Changing a minibinder against an ErfK/YbiS/YcfS/YnhG family protein

The target is an ErfK/YbiS/YcfS/YnhG family protein from Eubacteriales.

Target sequence: MYRIEINTKKRILSLFNDNNLIKHYPVAVGKPSTPTPHGNWTITKKGLWGAQFGGHFMQLSVPWGIYGIHGTDKPWSISQAVSHGCVRMYSNDAAELYNLVPIGTPVYIY

Starting binder: MTLREKTLNIFREMLEKGFMSKEEFESYAKDVENQDIFDVEDEEIQKSEGTLYFLLDMIGSDSEEAKEFFEELFRSQ

Co-folded model of the target and the binder:
């Protein structure tokens, strides 16, 4: 079963199959003033979006707002704390992740 | 009113006031029309800071003036 861990200090998304690390991806996360929400979430929706989200969007189960993991048309922002809370990936990385993980995949953000 | 209708109204104002180009408006409006995320009718979710931040990430503007105008419209609802 796939699961995702996101380390907001290191700005790395890690994909696991059970206890086996599959891949690390560099990500952008939220600014300190608009942080990516820490917690244990799931992917609740997946969708194809326009270029500003780099084509692919995966929505998180955060109950107080709309947050997601998505591609980006701002690849220079990857590895930085610059978003308003969503997790940005290089668009190719987001497409790969999108195609691997189903709705319901656990996402732990710390 | 749905988040879709609310968001499209804000985008129209941004376009009319010159904070959004026609190309940007058409691209963003296409996503707003097509994504079921925008079917939310719960007013607490619609007004939430998390929803504001999602929309700011969606429009992706580097212009602080455009973002401030968007925030004003969003919060005035």
């Amino acid at each position: 079963m796939y699961r995702i861990e996101i380390n907001t200090k290191k700005r790395i998304l890690s994909l696991f199959n059970d206890n086996n690390l599959i891949k690390h991806y560099p990500v952008a996360v939220g600014k300190p003033s608009t942080p990516t929400p820490h917690g244990n979430w799931t992917i609740t929706k997946k969708g194809l979006w326009g270029a500003q989200f780099g084509g692919h969007f995966m929505q998180l189960s955060v109950p107080w707002g709309i947050y997601g993991i998505h591609g980006t048309d701002k690849p220079w922002s990857i590895s930085q704390a610059v978003s308003h809370g969503c997790v940005r990936m290089y668009s190719n990385d987001a497409a790969e992740l999108y195609n691997l993980v189903p709705i319901g995949t656990p996402v732990y953000i710390y | 009113m749905t988040l879709r209708e609310k968001t499209l109204n804000i985008f129209r104002e941004m376009l009319e006031k010159g904070f959004m180009s026609k190309e940007e408006f058409e691209s963003y409006a296409k996503d707003v029309e097509n994504q079921d995320i925008f079917d939310v009718e719960d007013e607490e979710i619609q007004k939430s800071e998390g929803t504001l931040y999602f929309l700011l990430d969606m429009i992706g503007s580097d212009s602080e003036e455009a973002k401030e105008f968007f925030e004003e419209l969003f919060r005035s609802q």

All structures and effects on binding below were computed rather than measured.

The first variant made Q35N and D36T in a binder loop. Q35 hydrogen-bonded to the target's W49 and L48 backbone, while D36 formed a salt bridge with target K45. As a result of these changes, predicted affinity roughly held, and the starting design stayed. The shorter N35 made the same hydrogen bonds, and T36 reached K45 through its backbone, suggesting that the salt bridge was dispensable.

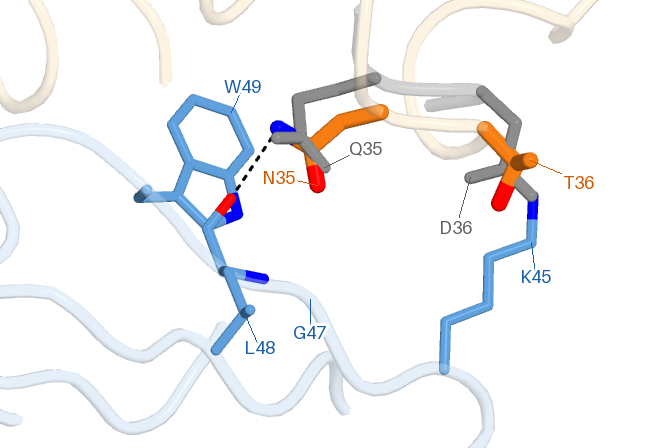
Q35N and D36T beside target K45, L48 and W49, with old side chains gray, new ones orange and target residues blue. The close-ups each come from a single predicted structure, whose polar contacts are dashed; the discussion ignores those that don't recur across predictions.

Y53T and M58W changed the binder's fourth helix, where Y53 lay against target T34 and H84, and M58 against target W49 and F53. When it came to this pair, modelled binding got worse, and the binder had no reliable placement. Threonine may have been too short to replace the tyrosine ring, or tryptophan too bulky for the methionine's space.

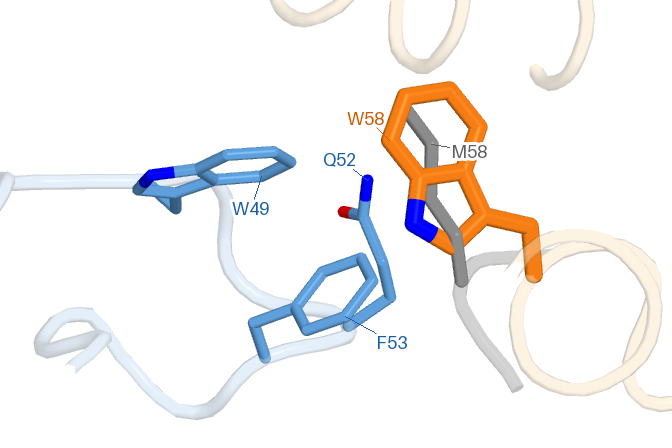
M58W with target W49, Q52 and F53.

Next came S27H, Q35V and D36E. Binder S27 only grazed target Q52, while Q35 and D36 held the target's L48, W49 and K45. In this variant, predicted recognition of the target was poorer, and the arrangement of the complex was uncertain. Glutamate kept the negative charge, but valine cannot make glutamine's side-chain hydrogen bonds, which made Q35V a plausible suspect among the three.

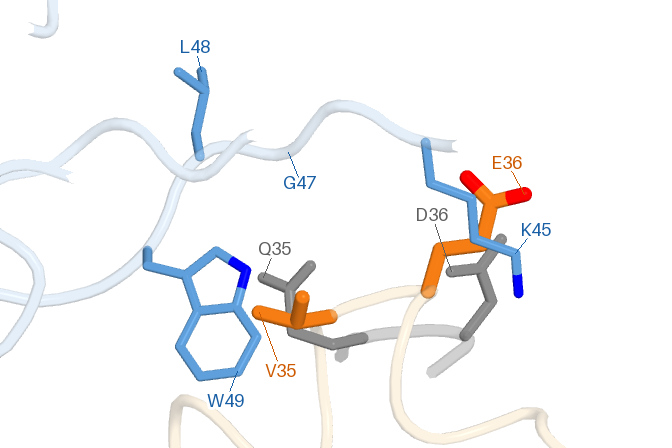
Q35V and D36E near target K45, L48 and W49.

F38M and D57S were tried together. Binder F38 rested on target W49, and binder D57 hydrogen-bonded to the target's H84 and C86 and paired with its R88. In the presence of these changes, computed binding appeared diminished, with no dependable docking. Serine lacks the charge and reach for that polar network, though losing the ring at 38 could also have contributed.

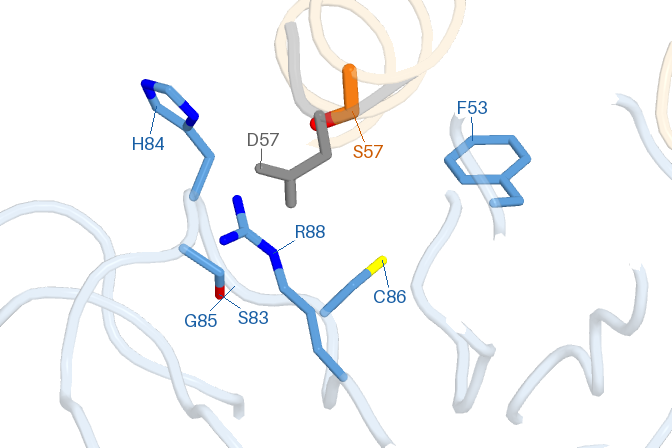
D57S with target S83, H84, C86 and R88.

Another variant combined I37V and I45W. Binder I37 sat against target W49, F57, Q59 and I66, whereas I45, in the third helix, hardly reached target P63. For this pair, binding was expected to rise, and it became the best design so far. V37 kept only W49 and I66, while the new tryptophan lay against target G65 and I66. A broad ring could cover that loop better than isoleucine, but neither change was tested alone.

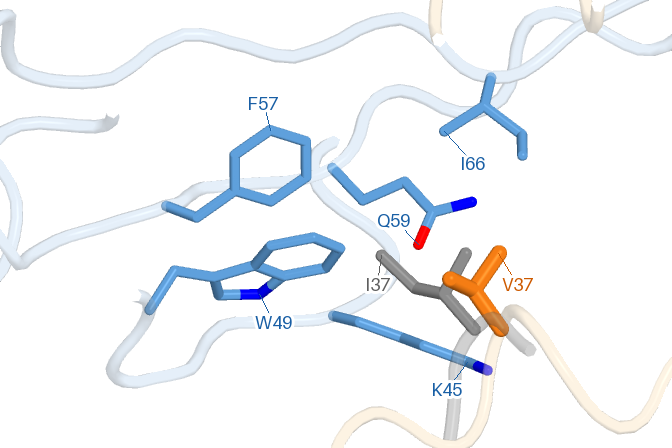
I37V among target W49, F57, Q59 and I66.

On that new background, Q35V replaced the glutamine bonded to target L48 and W49, and V37I restored isoleucine where valine touched target W49 and I66. As a result, predicted affinity decreased, and no trustworthy structure of the complex emerged. The starting design had docked well with isoleucine, so the missing hydrogen bonds at 35 seemed the likelier cause, although valine may also have suited 37 better.

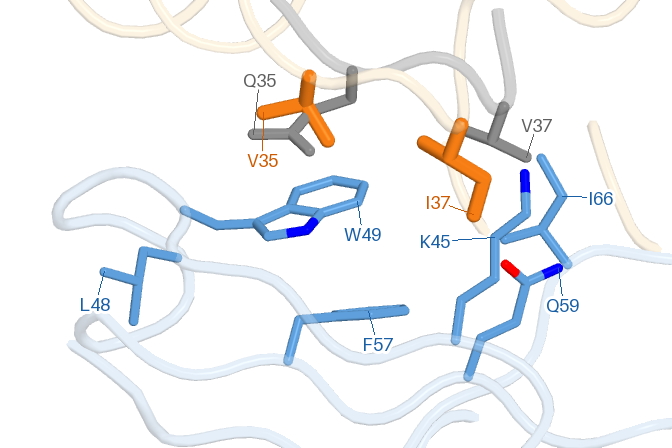
V37I and Q35V with target L48, W49, F57 and I66.

F54H and L56I followed. Binder F54 filled a hydrophobic pocket formed by the target's W49, F53, F57, I66 and C86, and L56 leaned on target H84. With these two, modelled binding got worse. H54 kept four of those neighbors but lost C86, and I56 only brushed H84. A smaller, polar ring probably suited the greasy pocket poorly, and the looser fit at 56 may have added to the cost.

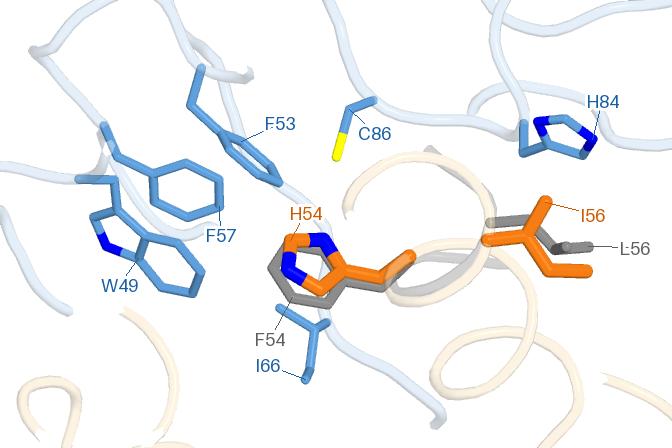
F54H and L56I with target W49, F53, F57, I66, H84 and C86.

D31W was paired with F54Y, another change at that pocket. Binder D31 lay against target W49 and hydrogen-bonded to the target's Q52 and G50 backbone. In this variant, predicted recognition was far poorer, and the binder could not be placed with confidence. Tryptophan could not accept hydrogen bonds as aspartate did, and tyrosine may have pushed a hydroxyl into nonpolar surroundings. Either could have been responsible.

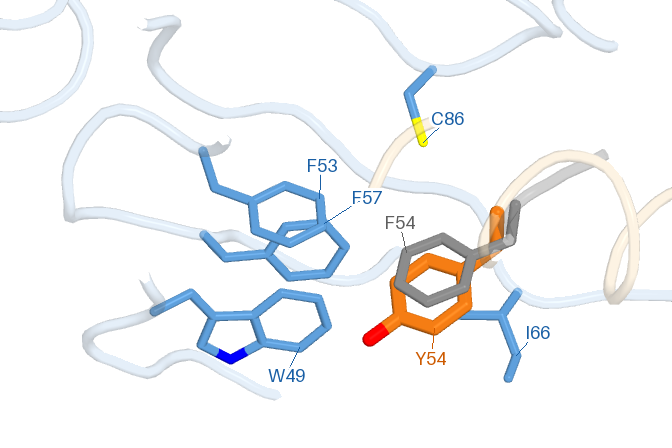
F54Y with target W49, F53, F57, I66 and C86.

V37L and F38L altered neighboring binder loop residues that both touched target W49, with V37 also meeting I66. In the presence of the two leucines, computed binding appeared diminished. L37 additionally reached target F57 and Q59, but L38 left W49 and only skimmed I66. The wider reach at 37 may not have made up for losing an aromatic partner for the target's tryptophan.

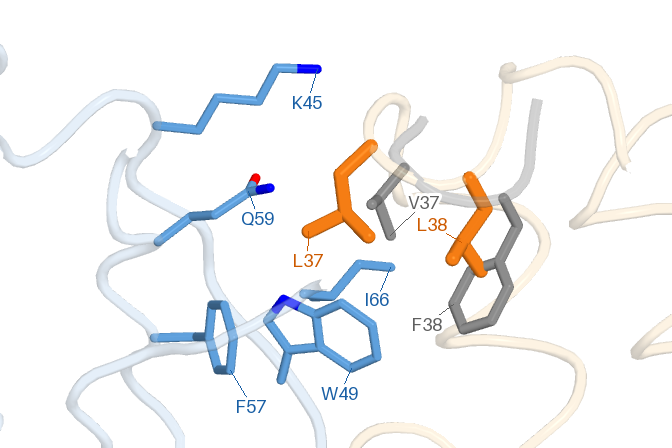
V37L and F38L near target W49, F57, Q59 and I66.

Y28W, D36Q and W45E came as a set. Binder Y28 rested on target Q52, D36 paired with target K45, and binder W45 covered target G65 and I66. For this set, binding was expected to hold about level, so the best design so far stayed. W28 still lay on Q52, while Q36 and E45 made no lasting contact. Neither the salt bridge nor the ring at 45 looked essential here, though gains elsewhere, including binder M58 regaining target W49, could have masked a cost.

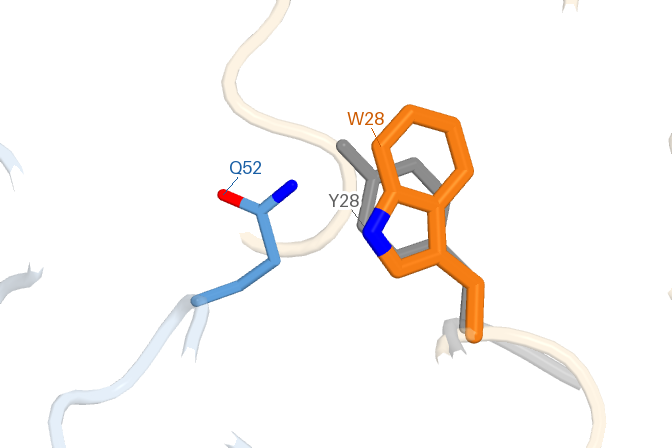
Y28W beside target Q52.

F54W and M58E changed the binder's pocket-filling phenylalanine and the methionine resting on target F53. As a result of the pair, predicted affinity decreased sharply, and the docking became unreliable. Tryptophan may have overfilled the pocket, while glutamate would have brought a charge up against an aromatic surface, where it would be costly to shield from water.

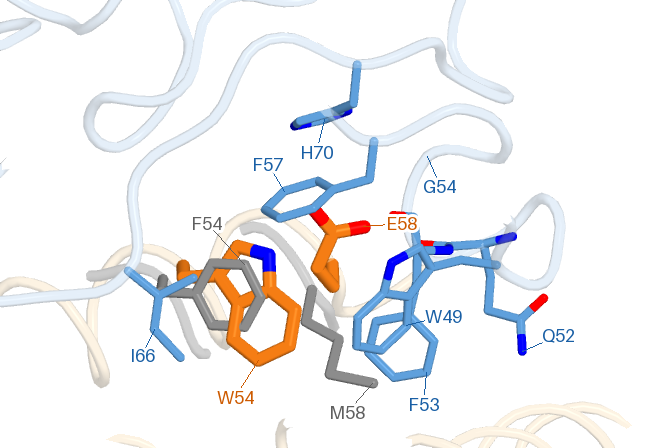
F54W and M58E with target W49, F53, F57 and I66.

The next variant carried L3D, V37Y and M58Q. Binder L3 was just within reach of target I66, V37 touched target W49 and I66, and M58 touched target F53. Here modelled binding got much worse, with no convincing placement. Each change put a polar group on a formerly nonpolar side chain, and tyrosine also added considerable bulk, so the loss could not be assigned to any one.

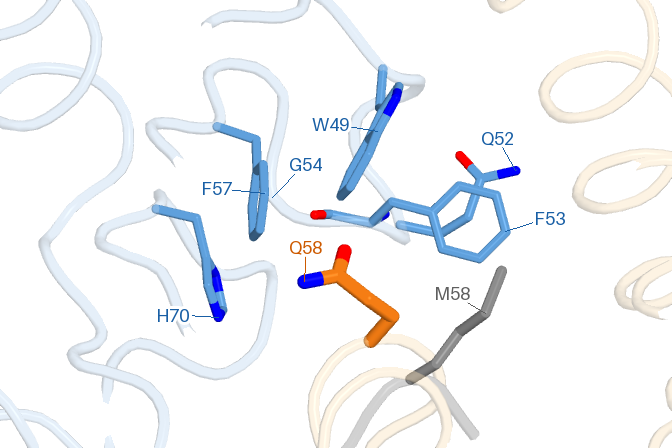
M58Q near target W49, Q52, F53 and F57.

W45F, E49P and G60D were then combined. Binder W45 lay on target G65 and I66, E49 had no stable partner, and G60 was at the fringe of target K74. In this variant, predicted recognition was far better, and all three changes were carried forward.

F45 added target P63 to its contacts, D60 formed a salt bridge with K74, and P49 lightly touched target W64. The binder's S48 now packed against W64 too, and its G50 made a backbone-to-backbone hydrogen bond with that residue. Proline may have steadied the start of the fourth helix for this pairing, but the new charge pair and the ring's fit were also plausible contributors.

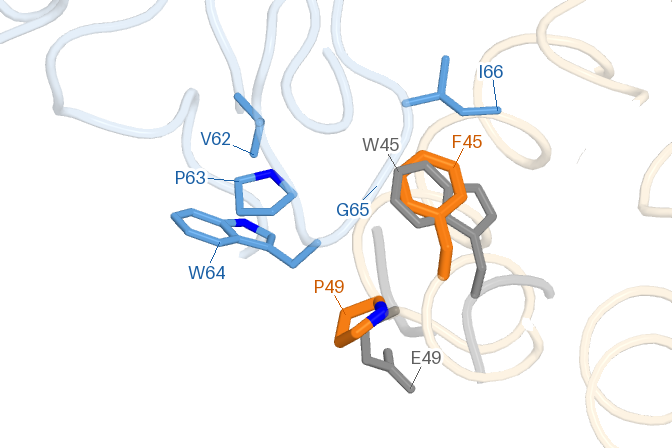
W45F and E49P along the target loop from V62 to I66.

From there, F38P and F54M replaced two binder rings that both touched target W49, with F54 also contacting the rest of the pocket. In the presence of these changes, computed binding appeared greatly diminished, and the binder's position was uncertain. Proline may have distorted the loop as well as removing a ring, and flexible methionine was probably a poor substitute for a flat phenyl group.

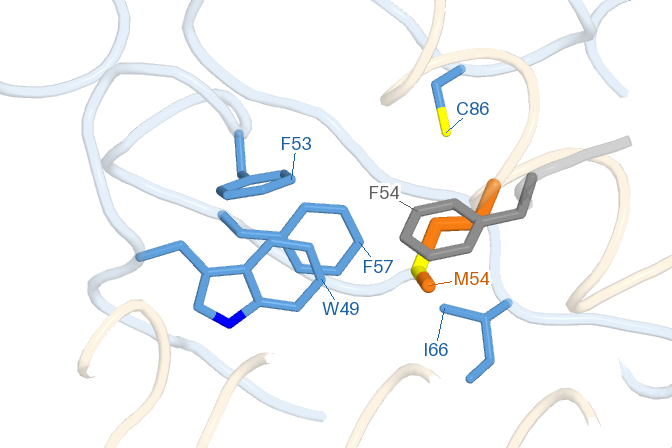
F54M with target W49, F53, F57, I66 and C86.

T2S and Q46A changed two binder residues with no steady contact with the target. For this pair, binding was expected to rise, and it became the best design so far. Neither new residue engaged the target, although binder V37 gained target F57 and binder T51 gained target I66. Alanine favors helices and might have steadied the third one, but the contacts did not explain the gain directly.

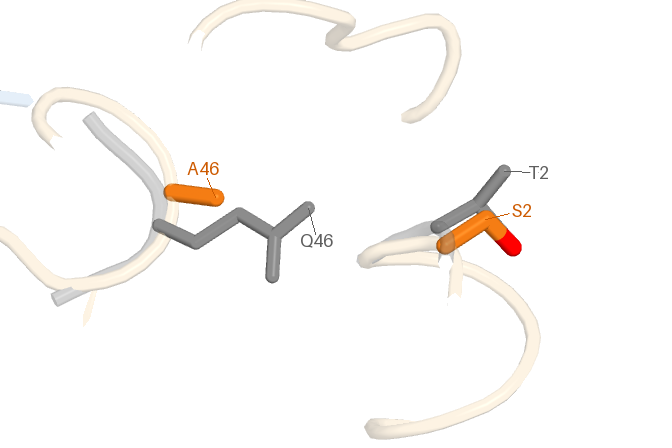
T2S and Q46A, with no target residue close enough to be drawn.

L3I, Q35N and F54L came next. Binder L3 grazed target I66, Q35 bonded to target L48 and W49, and F54 occupied the pocket. As a result of these changes, predicted affinity decreased greatly. I3 remained peripheral, N35 lost the bond to L48, and L54 lost target C86, while the new V37 and T51 contacts disappeared. Since asparagine had been tolerated earlier, incomplete filling by leucine seemed the likelier cause, though N35 also made a poorer contact this time.

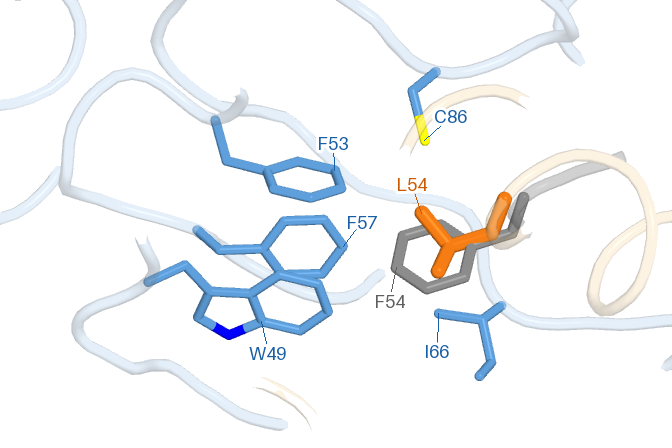
F54L with target W49, F53, F57, I66 and C86.

Q35V returned, this time with M58F, again replacing the binder's hydrogen-bonding glutamine and the methionine on target F53. When it came to this combination, modelled binding got much worse. V35 still touched target W49 but made neither hydrogen bond. F58 spread over target W49, Q52 and F53, while binder F54 lost target C86. The extra packing apparently could not replace the polar bonds, and the larger ring may itself have shifted the helix.

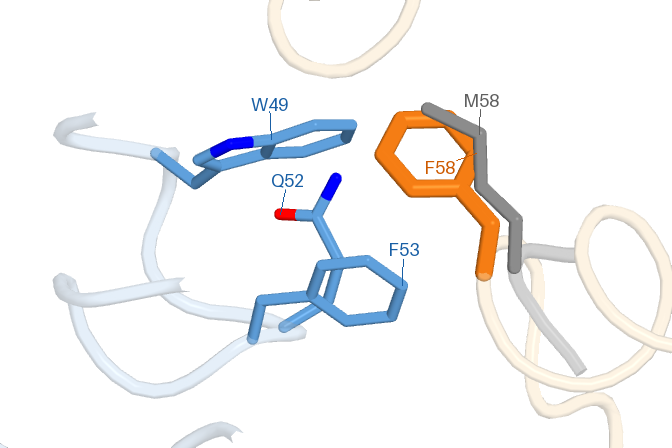
M58F against target W49, Q52 and F53.

V37R and F45I were tried together. Binder V37 by now touched target W49, F57, Q59 and I66, and F45 covered target P63, G65 and I66. In this variant, predicted recognition was far poorer, with no reliable docked structure. Isoleucine at 45 had allowed docking in the starting design, so a long, charged arginine in a mostly hydrophobic site was the stronger suspect, although losing the ring may have contributed.

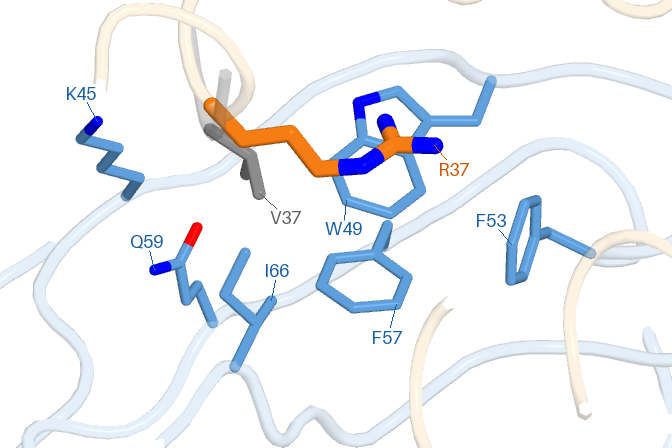
V37R among target K45, W49, F57, Q59 and I66.

The best design overall was the one that added T2S and Q46A, giving T2S, I37V, I45F, Q46A, E49P and G60D relative to the start. It was predicted to bind far better than the starting design, with a confidently modelled interface.

Final binder: MSLREKTLNIFREMLEKGFMSKEEFESYAKDVENQDVFDVEDEEFAKSPGTLYFLLDMIDSDSEEAKEFFEELFRSQ

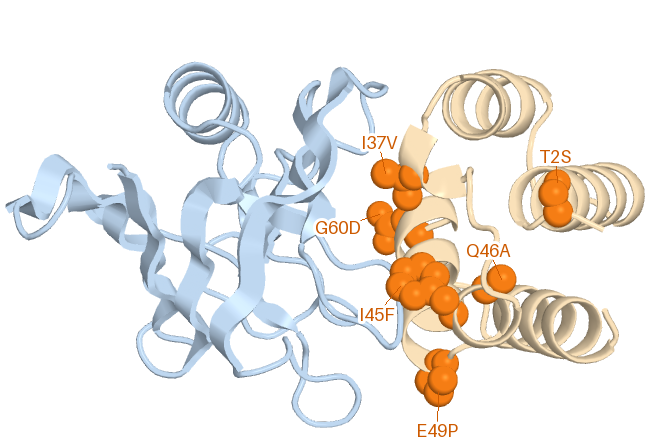
The whole final complex, with the target pale blue, the binder pale orange and side chains that differ from the start as orange spheres.

For this target, the predictions favor a hydrophobic center built on binder F54, set among the target's W49, F53, F57, I66 and C86. Around it they favor a small aliphatic residue at binder 37, phenylalanine at 38 and methionine at 58. They also favor keeping the binder's polar anchors: D31 and an amide at 35 along the target's L48 to Q52 stretch, and D57 against target H84 and R88, with Y53 and L56 packing on H84.

At the edges, the largest predicted gain came with binder F45 and P49 along the target's P63 to I66 loop, together with D60 opposite target K74. Binder positions 28 and 36 appeared more forgiving. The predictions argue against replacing F54, putting valine at 35, or bringing large or polar side chains to 37 and 58. Every variant carried several changes, so these preferences are inferences, firmest where the same pattern recurred.